Designing an antibody against a Bradyrhizobium GIY-YIG nuclease family protein

The binder, an antibody Fv, covers a helical surface of this target, neighbouring loops and stretches near both ends of its chain.

Target: MTIQNPKPSDGKRIHGVYWLHLPEHTDPFTQGYVGITHRKSRQKEHRDSRRIPSGFIFTVLAENLTRFEAATMEWEHRKERNIGWNTKKGGGKFIRALMASGASPNV

Starting design: VH: EVQLLESGGGLVQPGGSLRLSCAASGFTFSKYAMSWVRQAPGKGLEWVSAIDEYGDETYYADSVKGRFTISRDNSKNTLYLQMNSLRAEDTAVYYCARLRLYGDPESYLWGRGTLVTVSS VL: QSVLTQPPSVSAAPGQKVTISCSGSSSNIGLFYVSWYQQLPGTAPKLLIYDTSKRPSGIPDRFSGSKSGTSATLGITGLQTGDEADYYCGTFDYSLESLVFGGGTKLTVL

A model of the two together, with the target as the first chain:
């Protein structure tokens, strides 16, 4: 199964960036879990995950994003491994390749 | 004061190997993605490889995949390019490049290059 | 062949204006900002224009950049003999997932 890389120029605005955190957390750039999804499955998936503490708060950081915009925001929040509850870098391999190239998207 | 200094170029036979080094100074090396770009004599620029800040993810042009390996040692502020199975078409000046931090154009920096000649 | 197409050379007299074109496709210039590099004889490339139209500090405003569709243009006004150099456009390519450059344009100031 081949998943197409995100394109900067178009795409439906059905994606969002969310932050899972505890009530005392104040900074999504360093705390909690940042992820991308579209529509309703995102909360259920994390409630089933053993890596995320039960009782987390779900906060929307952005919505109405293209897939590319959401991936870029996730990368901006998780440029390194092991920030907060995330174990992997954000954005996905294509976005990370683009950012490592020094190039900038039109959007 | 901010510098990138390439070394390790030279004359090598086809099928041979060379390891290029790029010593960084005057800045926090581990903050930056790095790249190699080459230029054959009298020709244009060709991107070769890039590596992220941590050395976790590496990227290669199709023309060098499987033969070249980019790496870095952040404790030594040094970028490397291991070049194996060299061919005549790999003859070029190899530039080390510090890539832009997102939103900061002045973070682009190029070294002076090191010449690799692949010839029998 | 380079992925991005540039004229091999352009020339103009001191004080004049010249433009250098860079033709790409919907997988590169159509999606990503364009950079321009100046390479003076015997030297490493230097960033001249980033994000299609922005100048780093130290680059005079007689250098300009723009793009339309899948083509980009470098403009140079008030030409000086010190502008004689090779000029390269560069951007990212979605399909190749890598940086791509034009073949370079030699500017001669007569």
């Amino acid at each position: 199964m081949t998943i197409q890389n995100p394109k900067p120029s178009d795409g439906k605005r059905i994606h969002g960036v969310y932050w899972l955190h505890l009530p005392e957390h104040t900074d999504p750039f360093t705390q909690g879990y940042v992820g991308i999804t579209h529509r309703k499955s995102r909360q259920k998936e994390h409630r089933d995950s053993r890596r995320i503490p039960s009782g987390f708060i779900f906060t929307v950081l952005a919505e109405n994003l293209t897939r590319f915009e959401a991936a870029t925001m996730e990368w901006e929040h998780r440029k390194e491994r092991n920030i907060g509850w995330n174990t992997k870098k954000g954005g996905g391999k294509f976005i990370r390749a683009l950012m490592a190239s020094g190039a900038s998207p039109n959007v | 004061e901010v510098q990138l200094l390439e070394s390790g170029g030279g004359l090598v036979q086809p099928g041979g190997s060379l390891r290029l080094s790029c010593a960084a100074s005057g800045f926090t090396f581990s903050k930056y993605a790095m790249s190699w770009v080459r230029q054959a004599p009298g020709k244009g620029l060709e991107w070769v490889s890039a590596i992220d800040e941590y050395g976790d993810e590496t990227y290669y042009a199709d023309s060098v995949k499987g033969r070249f390996t980019i790496s870095r040692d952040n404790s030594k502020n040094t970028l490397y390019l291991q070049m194996n199975s060299l061919r005549a078409e790999d003859t070029a000046v190899y530039y080390c490049a510090r890539l832009r931090l997102y939103g900061d154009p002045e973070s682009y920096l190029w070294g002076r290059g090191t010449l690799v000649t692949v010839s029998s | 062949q380079s992925v991005l197409t540039q004229p091999p050379s352009v020339s103009a007299a001191p004080g004049q204006k010249v433009t250098i074109s860079c033709s790409g496709s919907s997988s590169n210039i159509g999606l990503f900002y364009v950079s321009w590099y100046q390479q003076l004889p015997g030297t490493a490339p230097k960033l001249l224009i980033y994000d299609t139209s922005k100048r780093p500090s130290g680059i005079p405003d007689r250098f300009s950049g723009s793009k339309s569709g899948t083509s980009a243009t470098l403009g140079i006004t008030g030409l000086q003999t010190g502008d004689e150099a090779d000029y390269y456009c560069g951007t990212f390519d979605y399909s190749l997932e890598s940086l791509v450059f034009g073949g370079g344009t030699k500017l001669t100031v007569l």

All structures and outcomes here are computed predictions, not laboratory measurements. Numbering is sequential along each chain. Binder residues are marked heavy-chain or light-chain; all others are the target's. Each mutant is made from, and compared with, the best design so far, called the template.

1. Q: What do heavy-chain Y54K and light-chain Y94I do? The first tyrosine touches Glu80 and Lys89; the second touches Asn5, Lys7 and Phe94.
A: They are predicted to impair binding greatly. No reliable pose emerges, and either lost ring could be responsible.

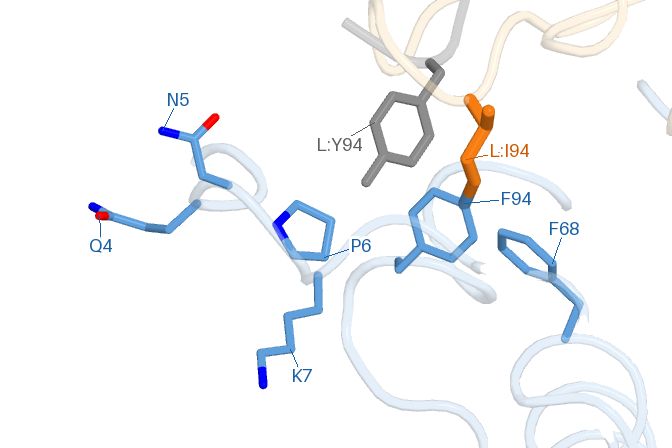
Light-chain Y94I, with the old side chain gray, the new one orange and target residues, including Asn5, Lys7 and Phe94, blue. Only one of the repeated predictions is pictured each time, with dashes for its possible hydrogen bonds; some don't hold up in repeat predictions, and the text doesn't count them.

2. Q: What about heavy-chain E57G with light-chain L31E? The glutamate forms a salt bridge with Arg96; the leucine rests against Pro8.
A: This mutant is predicted to impair binding. Its placement is uncertain, but glycine cannot supply the bridge, which may contribute.

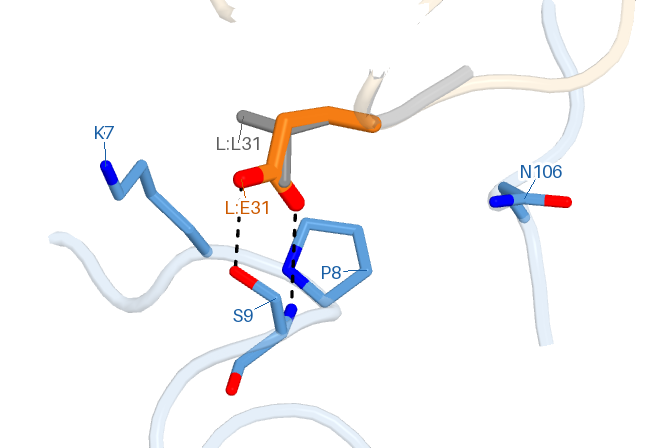
Light-chain L31E beside target Lys7, Pro8, Ser9 and Asn106.

3. Q: How does light-chain Y33E fare? The tyrosine lies along Ser104, Pro105 and Asn106.
A: It is predicted to improve binding, and the mutant becomes the template. Glutamate keeps the backbone hydrogen bond to Ser104, loses Pro105 and adds hydrogen bonds to Asn106 and Val107. The target's tail seems to reward polar contacts here over ring packing.

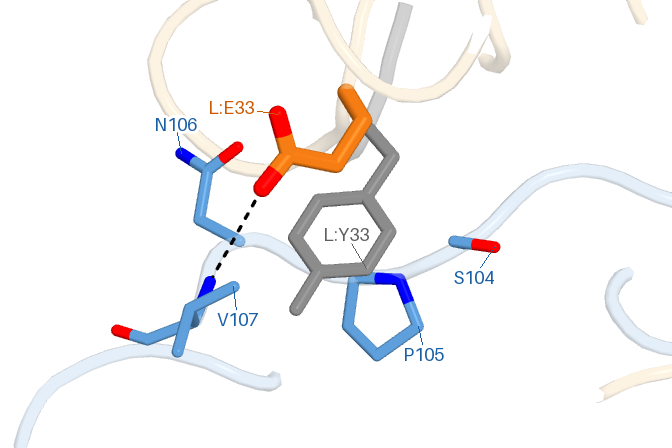
Light-chain Y33E with target Ser104 through Val107.

4. Q: What follows from heavy-chain Y108A plus light-chain L31E and E33Y? The old residues touch Gly102, Pro8 and the tail, respectively.
A: Together they are predicted to impair binding sharply. The new glutamate hydrogen-bonds to Ser9, but the bonds to Gly102 and Val107 disappear. Undoing the previous change probably explains part of the loss.

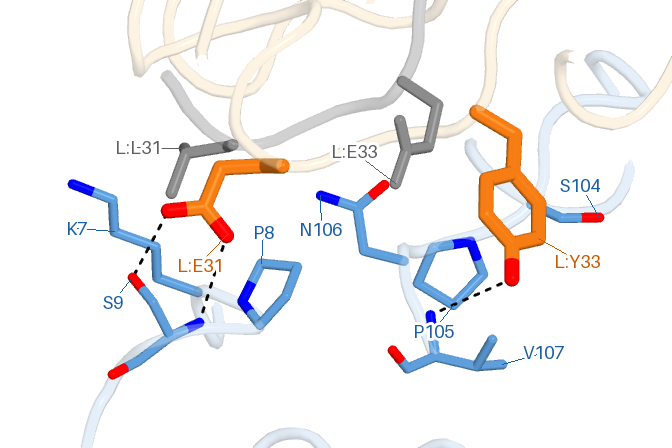
Light-chain L31E and E33Y with target Lys7 through Ser9 and Ser104 through Val107.

5. Q: What does light-chain Y94T do alone? The tyrosine hydrogen-bonds to the Asn5 backbone and lies against Lys7 and Phe94.
A: This single change is predicted to impair binding severely, leaving no dependable pose. Threonine is probably too short to span the target's N-terminal stretch and helix as tyrosine does.

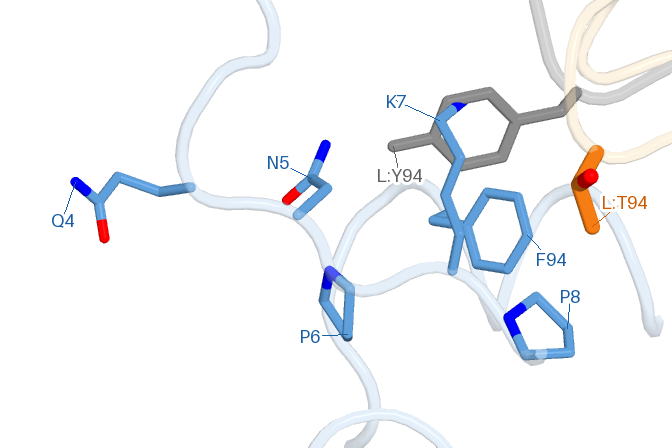
Light-chain Y94T near target Asn5, Lys7 and Phe94.

6. Q: How do heavy-chain E53S and E57S combine with light-chain L31E? The glutamates graze Lys79 and pair with Arg96, respectively; the leucine meets Pro8.
A: The combination is predicted to impair binding greatly. Without a trustworthy pose, contacts cannot explain why.

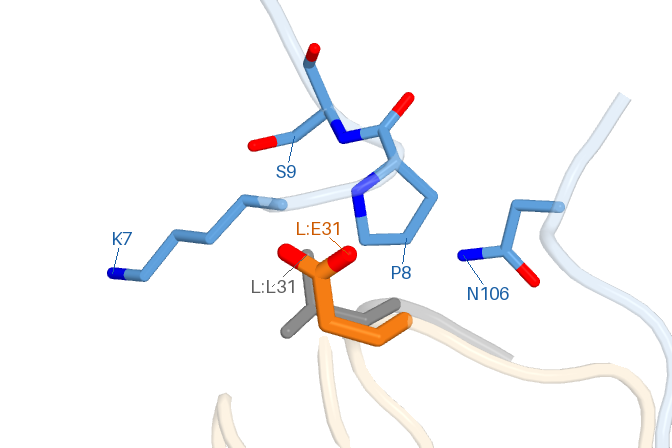
Light-chain L31E, overlaid on the template's pose, near target Pro8, Ser9 and Asn106.

7. Q: And just heavy-chain E57S and light-chain L31E, replacing those partners of Arg96 and Pro8?
A: These too are predicted to impair binding greatly, so heavy-chain E53S is not needed for a large loss. The new glutamate bonds to Serine 9 of the target, while the new serine only brushes Lys89 and Arg96. The missing salt bridge is a plausible cause, though neither change is isolated.

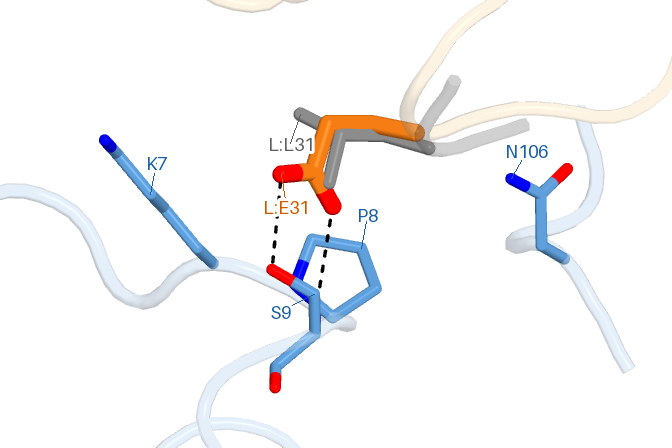
Light-chain L31E with target Lys7, Pro8, Ser9 and Asn106.

8. Q: What happens with heavy-chain Y54F plus light-chain I29M and Y94R? In order, the old residues contact Lys79 and Glu80; Asn106; and Asn5, Lys7 and Phe94.
A: The mutant is predicted to impair binding severely and cannot be placed reliably. Arginine may sit poorly beside positively charged Lys7, although the other changes could contribute.

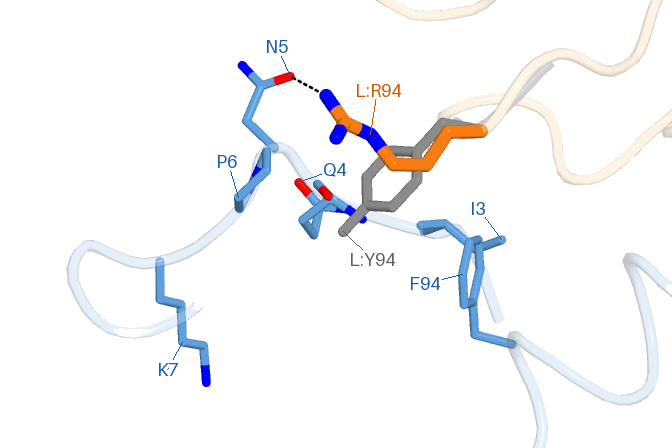
Light-chain Y94R near target Asn5, Lys7 and Phe94.

9. Q: What about heavy-chain E57D and Y59F? The glutamate pairs with Arg96; the tyrosine hydrogen-bonds to the Ala97 backbone.
A: The pair is predicted to improve binding and joins the template. Aspartate bridges both Lys89 and Arg96, while phenylalanine gives up the hydrogen bond and lies against Lys93, Arg96, Ala97 and Ala100. Added charge pairing, broader helix packing or both may account for the gain.

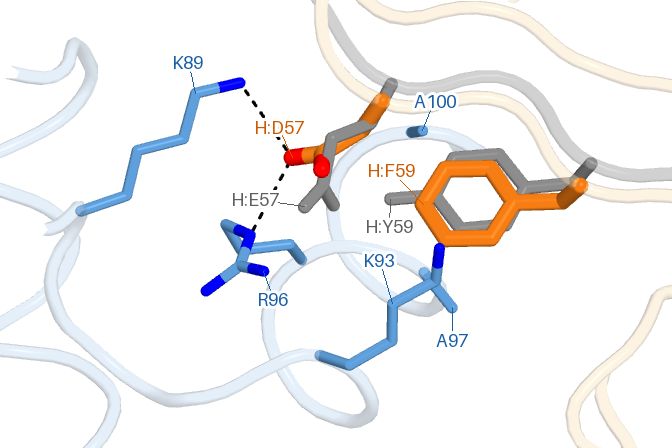
Heavy-chain E57D and Y59F with target Lys89, Lys93, Arg96, Ala97 and Ala100.

10. Q: How do light-chain Y94T and E97I fare? Both old residues hydrogen-bond to Asn5 and touch Phe94.
A: They are predicted to impair binding sharply. Both replacements still reach Phe94 but neither bonds to Asn5, suggesting that this polar anchoring matters.

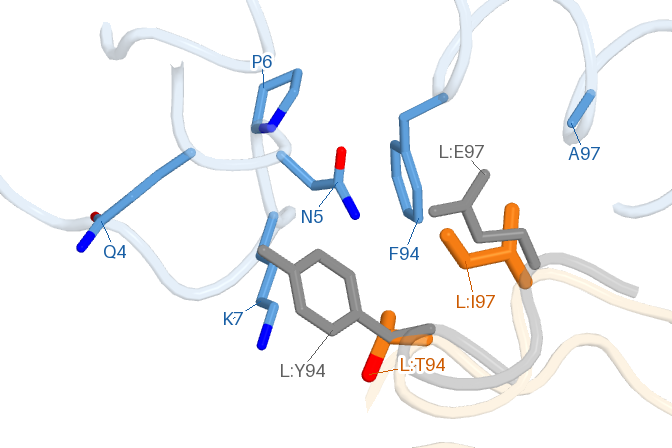
Light-chain Y94T and E97I near target Asn5, Lys7 and Phe94.

11. Q: What comes of heavy-chain F59Y and Y102F with light-chain E33Y? The old residues meet, respectively, the helix around Ala97, the Trp75 and Met99 patch, and the tail.
A: This set is predicted to impair binding greatly. The new phenylalanine keeps its patch, but heavy-chain Tyr59 loses Arg96 and Ala100, and light-chain Tyr33 loses a hydrogen bond to Asn106. The two reversions seem the likelier causes.

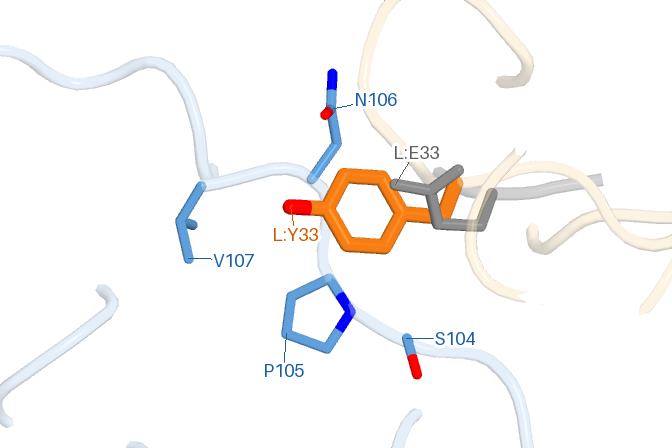
Light-chain E33Y with target Ser104 through Val107.

12. Q: What do heavy-chain F59E and light-chain L31Q and F32H do? The first phenylalanine covers the helix around Ala97; the light-chain pair touches Lys7, Pro8, Leu98 and Pro105.
A: They are predicted to impair binding severely. The pose shifts: glutamate retains only Lys93, glutamine finds no stable partner and histidine meets Phe68. Polar replacements probably sacrifice useful hydrophobic packing.

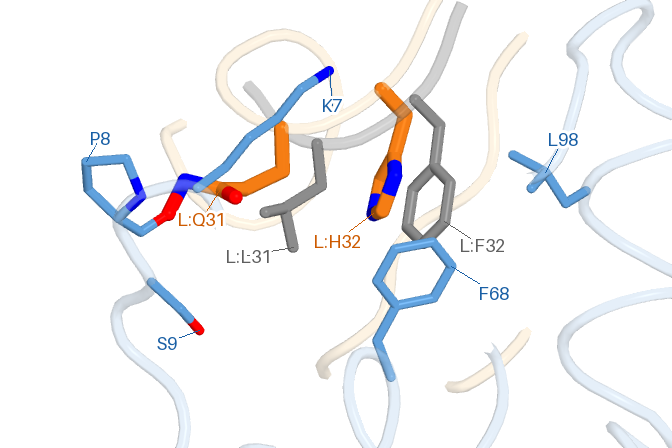
Light-chain L31Q and F32H near target Pro8, Phe68 and Leu98, with the template overlaid on the mutant's pose.

13. Q: What follows from heavy-chain Y54D and L99P with light-chain L99Y? The tyrosine lies against Lys79 and Glu80; both leucines touch Ser101.
A: Predicted to improve binding, this mutant becomes the template. Aspartate forms a salt bridge with Lys89, while proline and the new tyrosine stay against Ser101. The extra charge pair may explain the gain, but no change is tested alone.

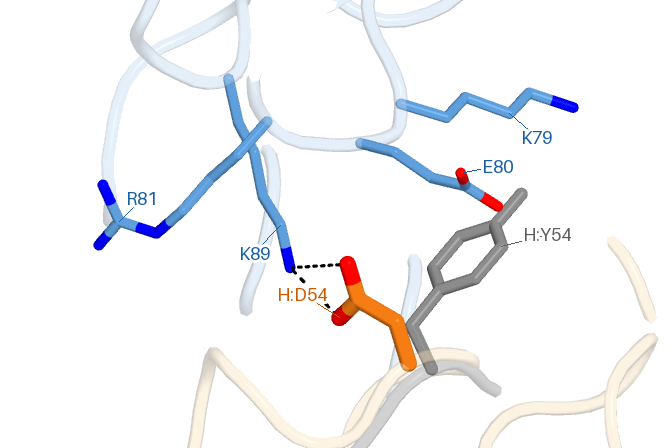
Heavy-chain Y54D with target Lys79, Glu80, Arg81 and Lys89.

14. Q: What about light-chain F92L and Y94F? The phenylalanine contacts Phe94, Ala97, Leu98 and Ser101; the tyrosine bonds to Asn5.
A: The pair is predicted to impair binding greatly. Leucine reaches only Phe94 and Leu98, and the new phenylalanine loses Asn5. Both reduced helix coverage and the missing hydroxyl may matter.

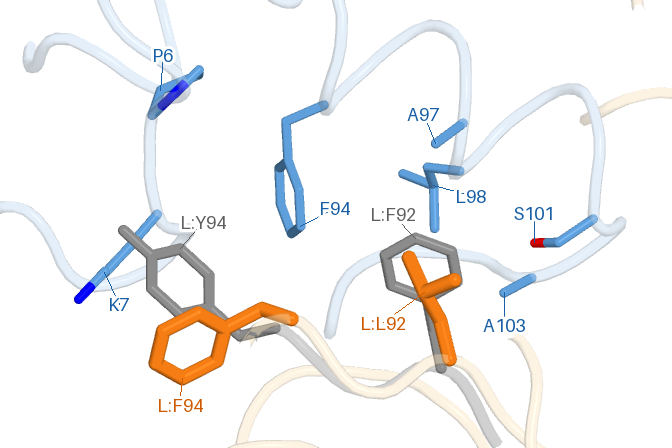
Light-chain F92L and Y94F near target Lys7, Phe94, Ala97, Leu98 and Ser101.

15. Q: How does heavy-chain R100L fare with light-chain Y94H and Y99F? The arginine hydrogen-bonds to Ser104; the tyrosines meet Asn5 and Ser101, respectively.
A: The mutant is predicted to impair binding. Histidine bonds to the Asn5 and Pro6 backbones, phenylalanine touches Ser101 and Ala103, and leucine rests on Gly102. Losing the Ser104 bond may contribute, but the contacts do not settle it.

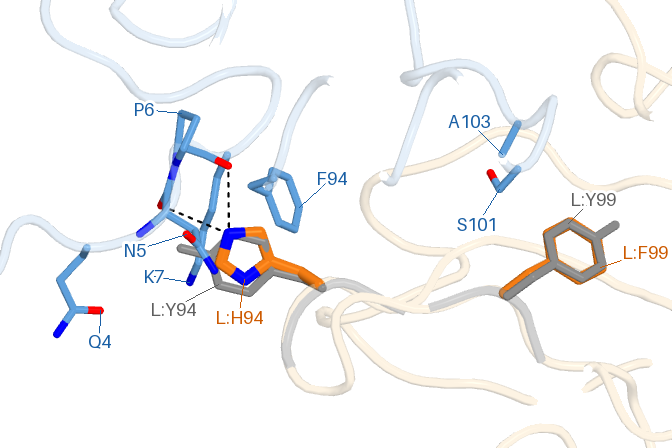
Light-chain Y94H and Y99F near target Asn5, Pro6, Ser101 and Ala103.

16. Q: What happens with heavy-chain Y102I and light-chain F92G? The tyrosine covers Thr72, Trp75 and Met99; the phenylalanine covers Phe94, Ala97, Leu98 and Ser101.
A: These changes are predicted to impair binding severely. Isoleucine keeps only Trp75, and glycine scarcely reaches Leu98 and Ala103. Smaller residues probably leave these helical surfaces poorly covered.

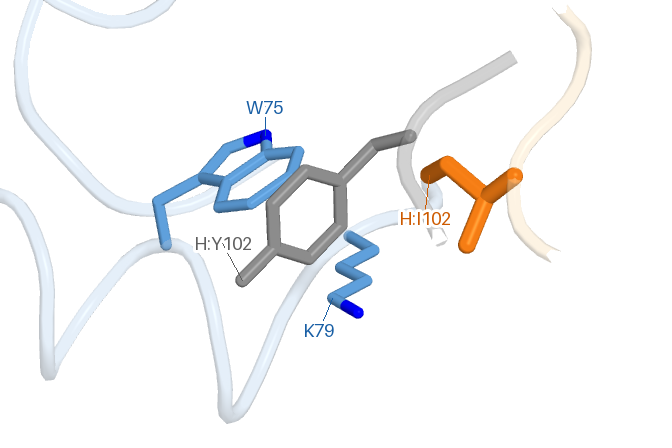
Heavy-chain Y102I near target Trp75 and Lys79, with the template overlaid on the mutant's pose.

The best design is mutant 13, carrying heavy-chain Y54D, E57D, Y59F and L99P with light-chain Y33E and L99Y. Together these are predicted to improve binding greatly over the start, with a confidently modelled interface.

Final design: VH: EVQLLESGGGLVQPGGSLRLSCAASGFTFSKYAMSWVRQAPGKGLEWVSAIDEDGDDTFYADSVKGRFTISRDNSKNTLYLQMNSLRAEDTAVYYCARPRLYGDPESYLWGRGTLVTVSS VL: QSVLTQPPSVSAAPGQKVTISCSGSSSNIGLFEVSWYQQLPGTAPKLLIYDTSKRPSGIPDRFSGSKSGTSATLGITGLQTGDEADYYCGTFDYSLESYVFGGGTKLTVL

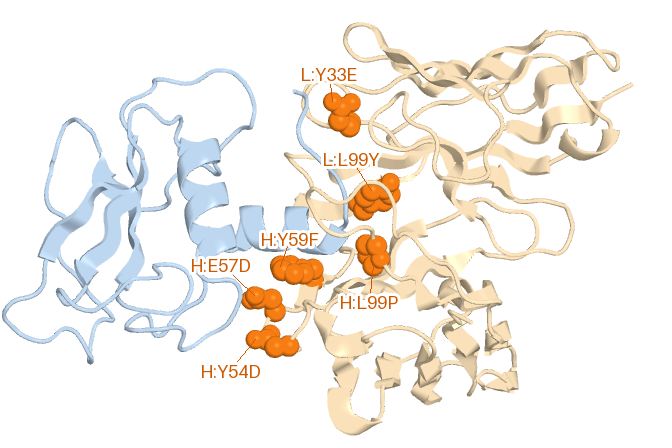
The final complex, with the target pale blue, the binder pale orange and side chains that differ from the start as orange spheres.

The predictions favor acidic residues at heavy-chain 52, 54, 56 and 57, facing the target's basic Arg81, Lys89 and Arg96, and glutamate at light-chain 33 along the tail. They favor aromatic packing on the helices from heavy-chain Phe59 and Tyr102 and light-chain Phe92, with hydrophobic light-chain Leu31 and Phe32 against Pro8. At light-chain 94 they favor tyrosine, which both packs and hydrogen-bonds; every mutant replacing it fares worse.

They argue against shrinking those aromatic side chains, removing the acid at heavy-chain 57 or making the partners of Pro8 polar. Only light-chain 33 and 94 are tested singly, so the other preferences are inferred from contacts and combined changes.